The target was a PadR family transcriptional regulator from a Candidatus Bathyarchaeota archaeon.

Target sequence: MKPELKPTVQERSLKAFLDLAILCALTDHPMTGYEINRLFLKKHRIFIGPSTIYSKLTSMERKGWIECIRNKAGRVYGLTEKGRKIAAKMADITREIQGFIRIMLKCRD

Starting minibinder: MKVTEFDRRVVREVKERLGVDVELEPIEFQGEEAPAIHLSGPHYFVLSDDKIYAYDQEEDKGHEISEEEFLQFIEAYLEYVELQQ

All structures, and every verdict on whether an edit helped, hurt or preserved binding, were computed rather than measured.

## Design 1

Q72M/Y80V, made in the starting binder, ranked far lower than that template. Both positions lay on the binder's second helix, where Q72 had rested against target Y34, and Y80 against target L41 and F47. No reliable complex emerged, so the loss could not be traced to particular contacts.

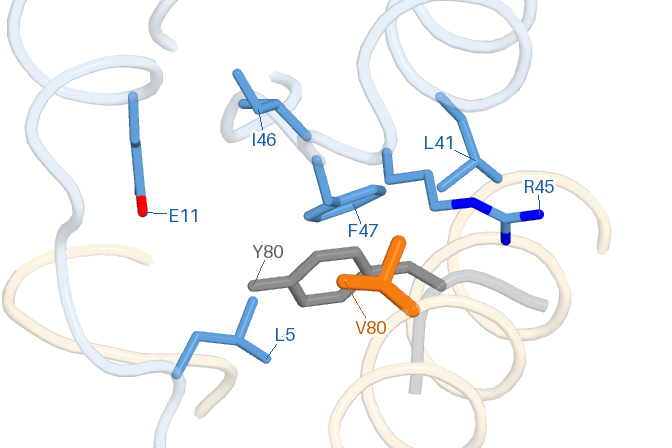
Y80V near target L41 and F47, with the old side chain gray, the new one orange and target residues blue. Dashes in these pictures mark polar contacts in a single prediction; some don't hold up in repeat predictions, and the text doesn't count them.

## Design 2

L39A/Y55I/F73A/E79Q was predicted to weaken binding sharply and gave no dependable pose. Binder L39, on the second strand, had covered target F47 and P50, while helical F73 had spanned target Y34, N37, P50 and Y54. Two alanines plausibly left this largely nonpolar surface underfilled, though the other edits may have contributed.

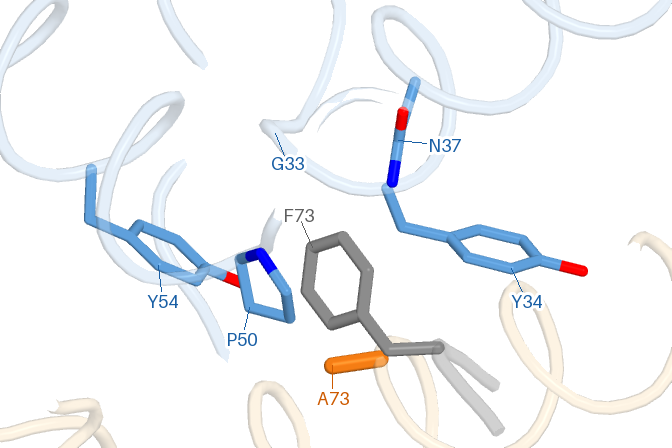
F73A with target Y34, N37, P50 and Y54.

## Design 3

H63Y/Y80V came out far behind in the prediction. On the binder's fifth strand, Y63 still lay against target S51, Y54 and S55 but lacked the histidine's hydrogen bonds to S55. V80 kept target L41 and F47 and added L5, while binder L83 lost L41. Either the missing bonds or the smaller residue at 80 could have been responsible.

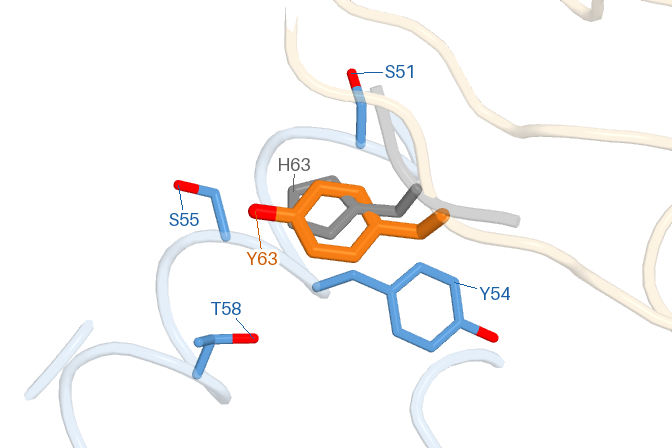
H63Y with target S51, Y54 and S55.

## Design 4

S40W/F73L outperformed the template in silico and replaced it. Binder S40, on the second strand, had made no lasting contact, whereas tryptophan reached target L5, F47, I48 and G49. L73 retained target Y34, P50 and Y54 and traded N37 for F47, and binder E25 gained a salt bridge to target K2. Fuller burial of the target loop around F47 was a likely benefit, although neither edit was tested alone.

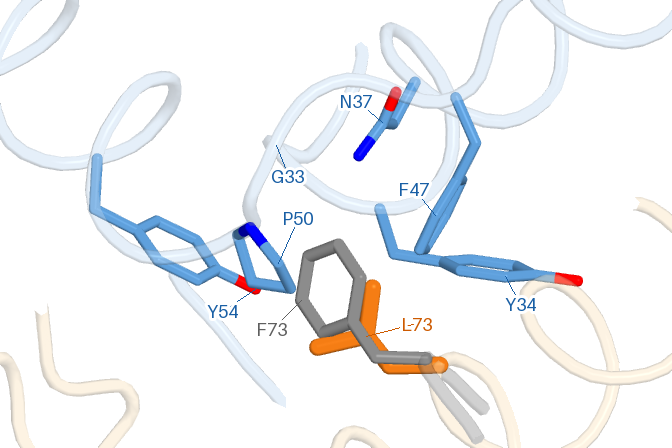
F73L with target Y34, N37, F47, P50 and Y54.

## Design 5

L39F/H43N ranked far lower than the new template. F39 added target F47 to the leucine's contact with P50, but N43, on the third strand, only grazed the target G49 that histidine had covered. Binder F45 lost target P50, A54 lost S51, and the salt bridge to K2 disappeared, suggesting that the sheet sat less snugly.

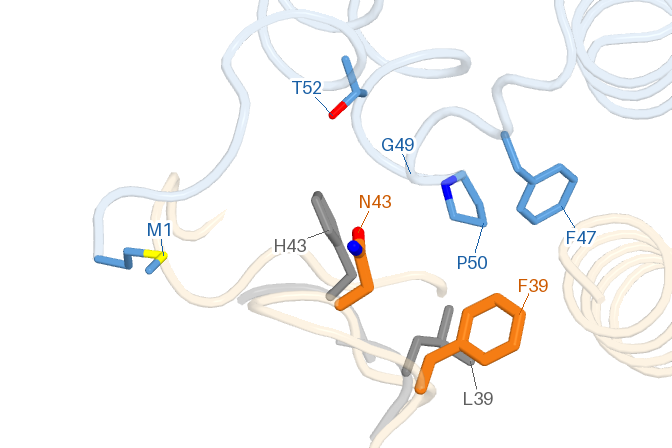
L39F/H43N with target F47, G49 and P50.

## Design 6

Y80D/Q84K was predicted to diminish binding greatly, and no credible complex formed. In this template, binder Y80 lay among target L5, L41, I46 and F47 and hydrogen-bonded to E11, with binder Q84 also touching L5. Aspartate would have put a negative charge among nonpolar groups and near a glutamate, a probable mismatch.

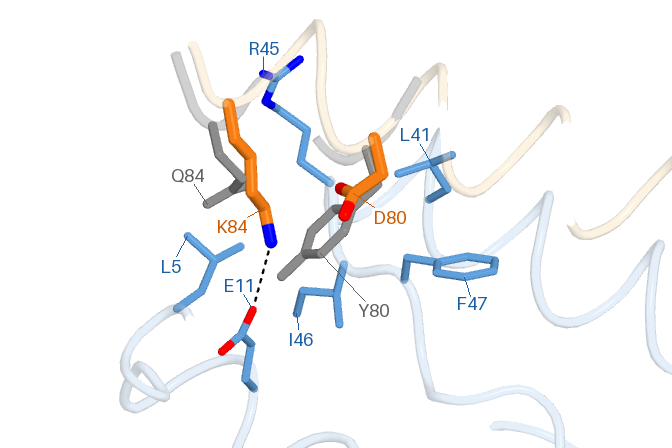
Y80D/Q84K with target L5, E11, L41, I46 and F47.

## Design 7

H43Y/A54H/L78F/Y80I underperformed heavily in silico, with no trustworthy pose. Binder A54, on the fourth strand, had fitted against target P50, S51 and Y54, where histidine may have been too large. Isoleucine at 80 could not supply the bond to target E11. The contacts of binder H43 with target G49 and of L78 with M1 were also at stake, leaving the cause open.

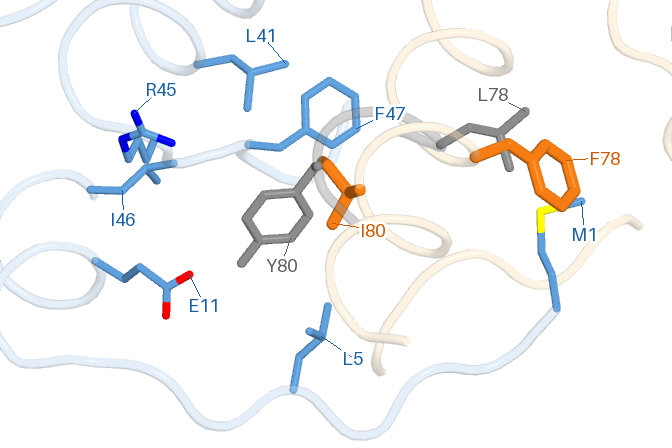
Y80I/L78F laid onto the earlier design's pose, with target M1, E11, L41 and F47.

## Design 8

I65V/E69Y/Y80F/Q84N came out far behind in the prediction and could not be placed with confidence. Binder loop residue I65 and helical E69 had both met target Y54, the glutamate through a hydrogen bond. Y80F removed just the hydroxyl that bonded to target E11, but the accompanying edits obscured what that group was worth.

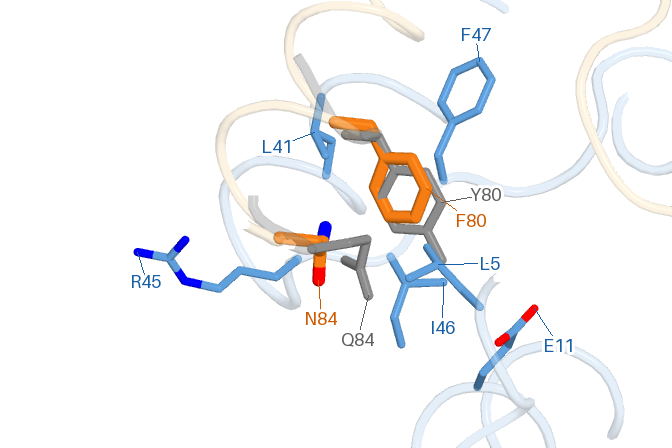
Y80F/Q84N with target L5, E11, L41 and F47.

## Design 9

K61R/L73E ranked far lower, again without a reliable pose. Binder K61 had bonded to target S51 through backbone, an interaction arginine could in principle preserve. Suspicion therefore fell on E73, since burying a carboxylate among target Y34, F47, P50 and Y54 would strip away its water with no positive partner in return.

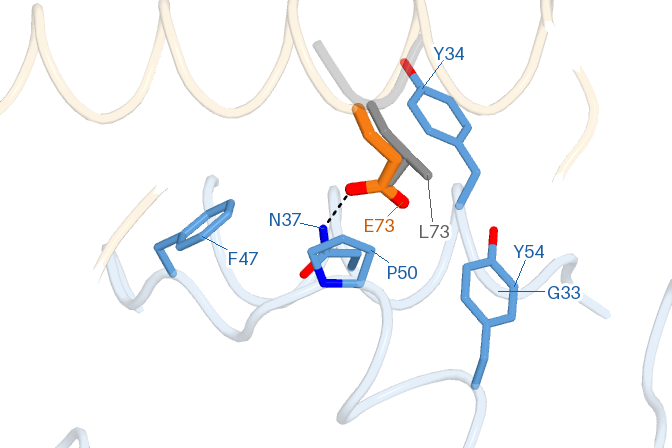
L73E with target Y34, F47, P50 and Y54.

## Design 10

E25R/L39Y/Y80R/L83Y was predicted to weaken binding severely, and the pose was unresolved. R25 put a positive charge where the binder had formed a salt bridge with target K2, and R80 put another in the tyrosine's largely hydrophobic site. The new tyrosines added bulk where leucines had met target P50 and R45. Any of these could have hurt.

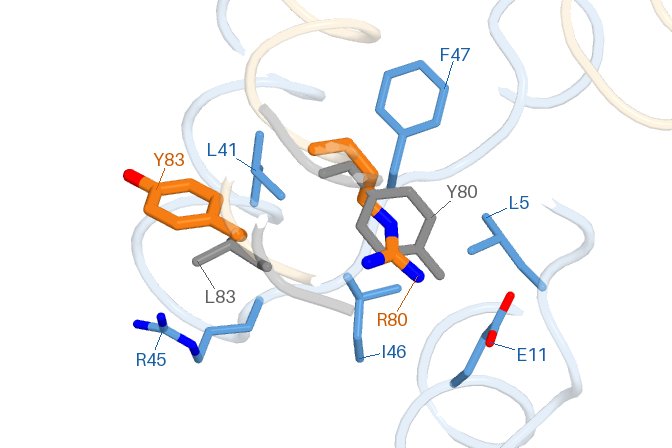
Y80R/L83Y with target E11, L41, R45 and F47.

## Design 11

L73W/Y77F ranked about level with the template, which was kept. W73 extended the leucine's contacts to target N37 and I53 and hydrogen-bonded to Y54, while binder E69 lost its own bond to that tyrosine. F77 kept target F47 but gave up P3 and a bond to the backbone of M1. Gains and losses may have cancelled, but position 73 evidently had room for a large ring.

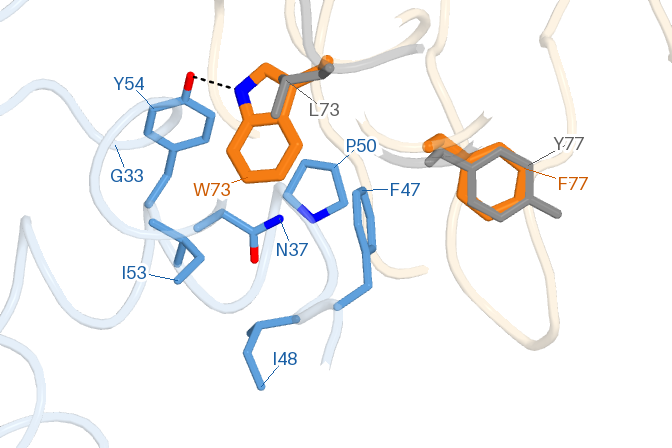
L73W/Y77F with target N37, F47, P50, I53 and Y54.

## Design 12

L39Y/S66F underperformed by a wide margin in silico. Y39 touched target P50 just as leucine had, and F66, in a binder loop, settled against target A73 and G74, which serine had at most brushed. Elsewhere, binder H38 lost target K2, W40 lost F47, and K61 lost its backbone bond to S51. The added bulk may have displaced existing contacts.

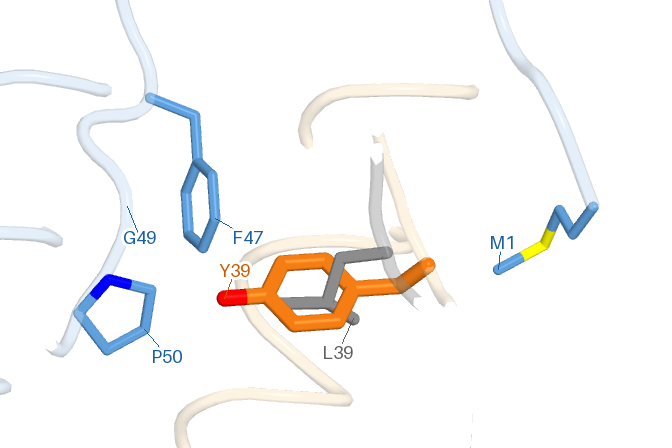
L39Y with target F47, G49 and P50.

## Design 13

A76L/E79D was predicted to boost binding and became the template. On the binder's second helix, A76 had reached only target F47, but leucine also met Y34, N37, R38 and L41. The shorter D79 surrendered a salt bridge to target R38 and scarcely reached L41. Filling the space between the target's helix and F47 was thus the likelier source of the gain.

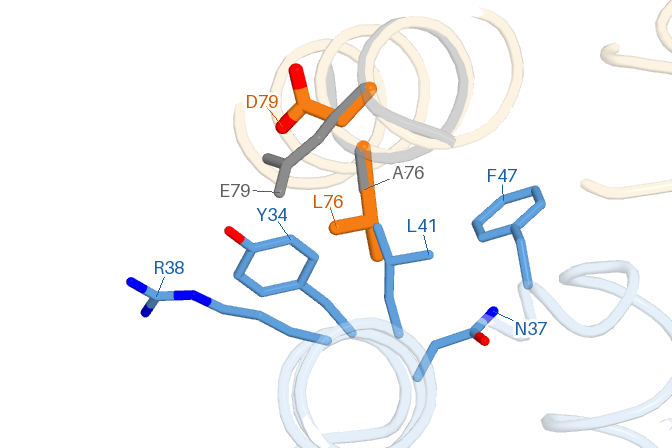
A76L/E79D with target Y34, N37, R38, L41 and F47.

## Design 14

W40M/D56N/S66P/L73H came out ahead in the prediction and was carried forward. H73 kept the leucine's contacts with target Y34, P50 and Y54 and added a hydrogen bond to Y54, a good match for a tyrosine's ring and hydroxyl. P66 met target G74 and may have stiffened its own loop. M40 held target F47 but released G49, binder L39 regained F47, and N56 stayed as marginal as the aspartate. No edit could be credited individually.

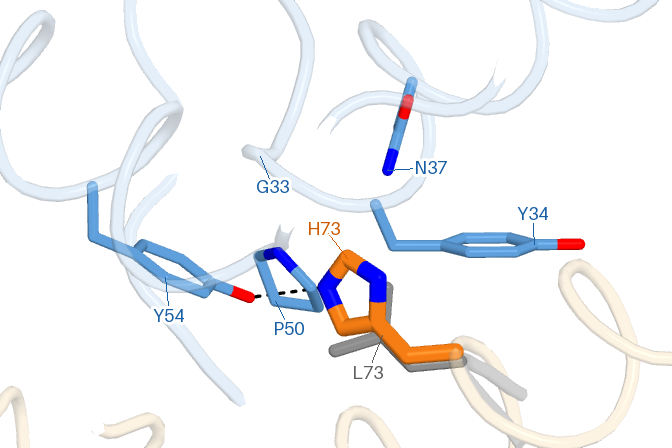
L73H with target Y34, N37, P50 and Y54.

## Design 15

M40D/F45L/H73E/D79E ranked far lower than this template. D40 still touched target F47 but brought a like charge near E11. E73 kept only target P50, losing both tyrosines, and L45 had much less contact with P50 than phenylalanine had. E79 formed salt bridges to target R38 and K42, which evidently could not offset the other changes.

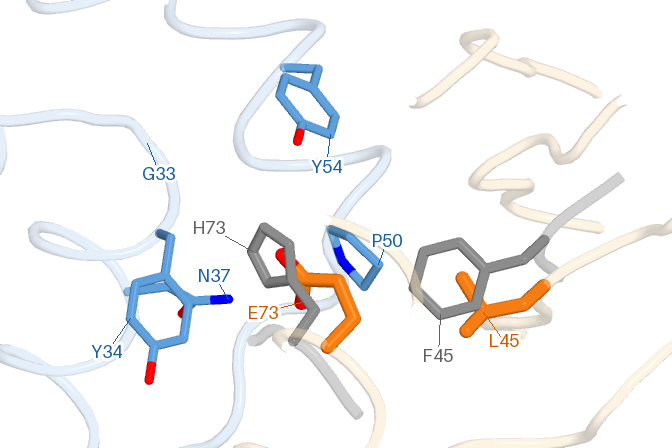
H73E/F45L with target Y34, P50 and Y54.

## Design 16

Q72L/Y77F/D79F/Y80L was predicted to diminish binding steeply and yielded no convincing complex. All these edits made the binder's second helix greasier opposite target Y34, L41 and F47, and L80 could not bond to target E11. Hydrophobicity alone was apparently no substitute for shape and well-placed polar groups.

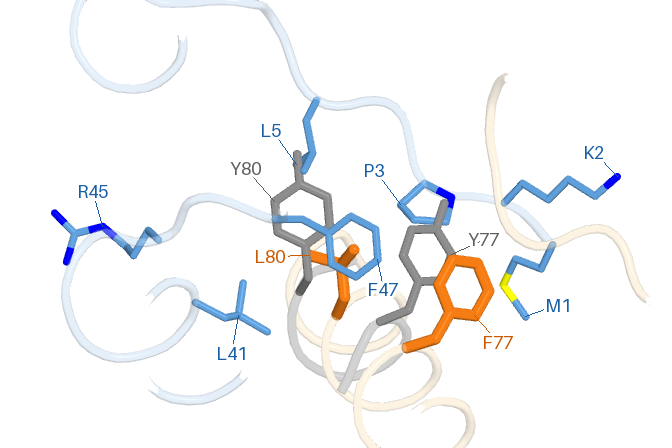
Y80L/Y77F with target L5, L41, R45 and F47.

## Design 17

L39S/M40Y/K61Q/L83Y came out far behind in the prediction. Y40 added contact with target G49 and a bond to its backbone, Y83 added target R45, and Q61 exchanged a backbone bond to target S51 for a bond to S55. S39, however, lost the leucine's hold on target F47 and P50, perhaps the most damaging change.

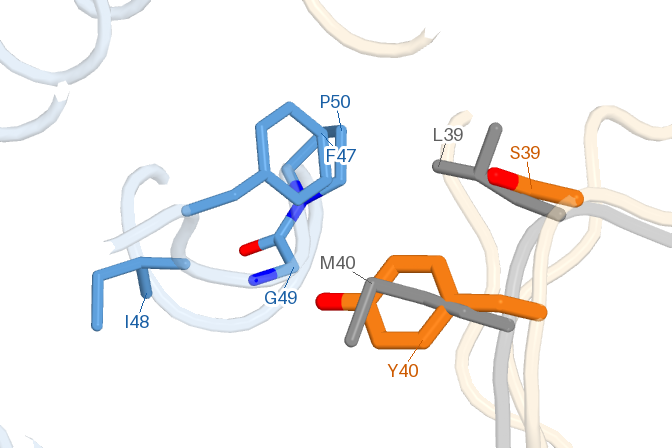
M40Y/L39S with target F47, G49 and P50.

## Design 18

H43F/H63Y performed about the same in silico, so the template stood. F43 covered target G49 as histidine had. Y63 kept target S51, Y54 and S55, including a bond to the S55 side chain, although the bond to its backbone went, as did that between binder K61 and target S51. This tolerance of H63Y, albeit on a different template, pointed toward Y80V as the problem in design 3.

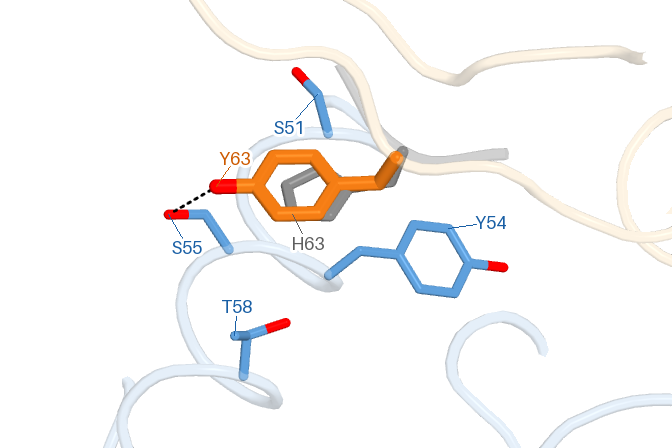
H63Y with target S51, Y54 and S55.

## Design 19

F45M/N56K/P66F/L76Q was predicted to weaken binding markedly. M45, K56 and F66 kept their predecessors' target neighbors, but Q76 lost target L41 and put a polar amide where leucine had been. Binder L39 lost target F47, and the bonds from K61 to target S51 and from E69 to target Y54 vanished. Binder D60 gained a bond to S51, but the overall fit had probably loosened.

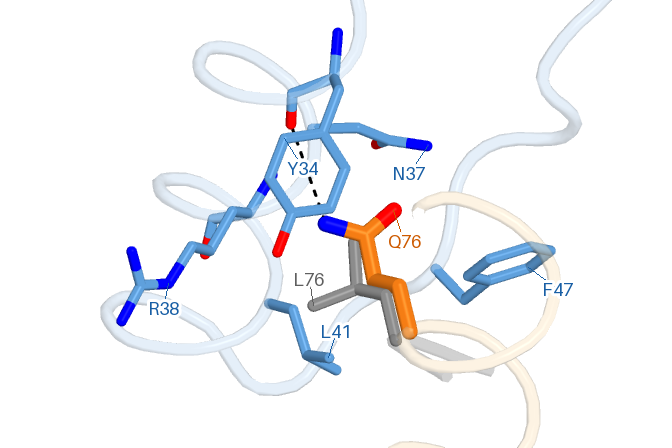
L76Q with target Y34, N37, R38, L41 and F47.

## What the predictions favored

Design 14 was the best overall. It carried S40M/D56N/S66P/F73H/A76L/E79D relative to the start, ranked far higher, and had a confidently modelled interface.

Final minibinder: MKVTEFDRRVVREVKERLGVDVELEPIEFQGEEAPAIHLMGPHYFVLSDDKIYAYNQEEDKGHEIPEEEFLQHIELYLDYVELQQ

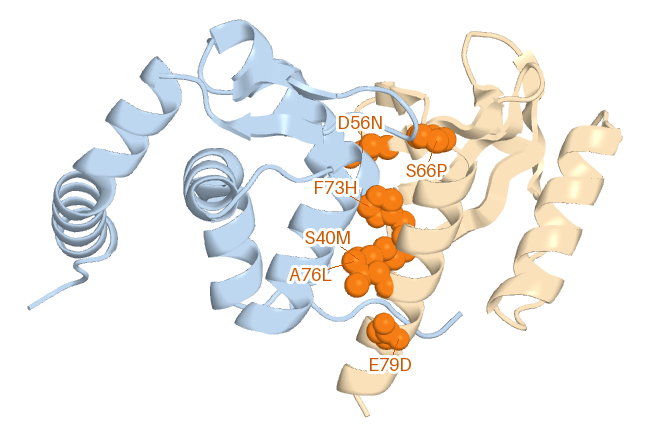
The final complex, with the target pale blue, the binder pale orange and side chains that differ from the start as orange spheres.

The predictions favored close coverage of target Y34, L41, F47, P50 and Y54, with hydrogen bonds placed among the nonpolar contacts. On the binder's helix, this meant an uncharged residue of medium or large size at 73, with histidine also bonding to target Y54, leucine at 76, and tyrosine at 80 to meet target L41, F47 and E11. Every design that replaced Y80 ranked far lower, though each carried other edits too.

On the sheet, the favored residues were leucine at 39, methionine or tryptophan at 40, phenylalanine at 45 and a small alanine at 54, together covering target F47 through S51. Histidine or phenylalanine served at 43, and histidine or tyrosine at 63, where a bond to target S55 was retained. Proline at loop position 66 met target G74.

The predictions argued against acidic residues at binder positions 40, 73 and 80, against either shrinking or enlarging L39, and against a polar residue at 76, all inferred from combined edits. A salt bridge from position 79 was dispensable, and new contacts at the rim did not rescue designs that disturbed the center.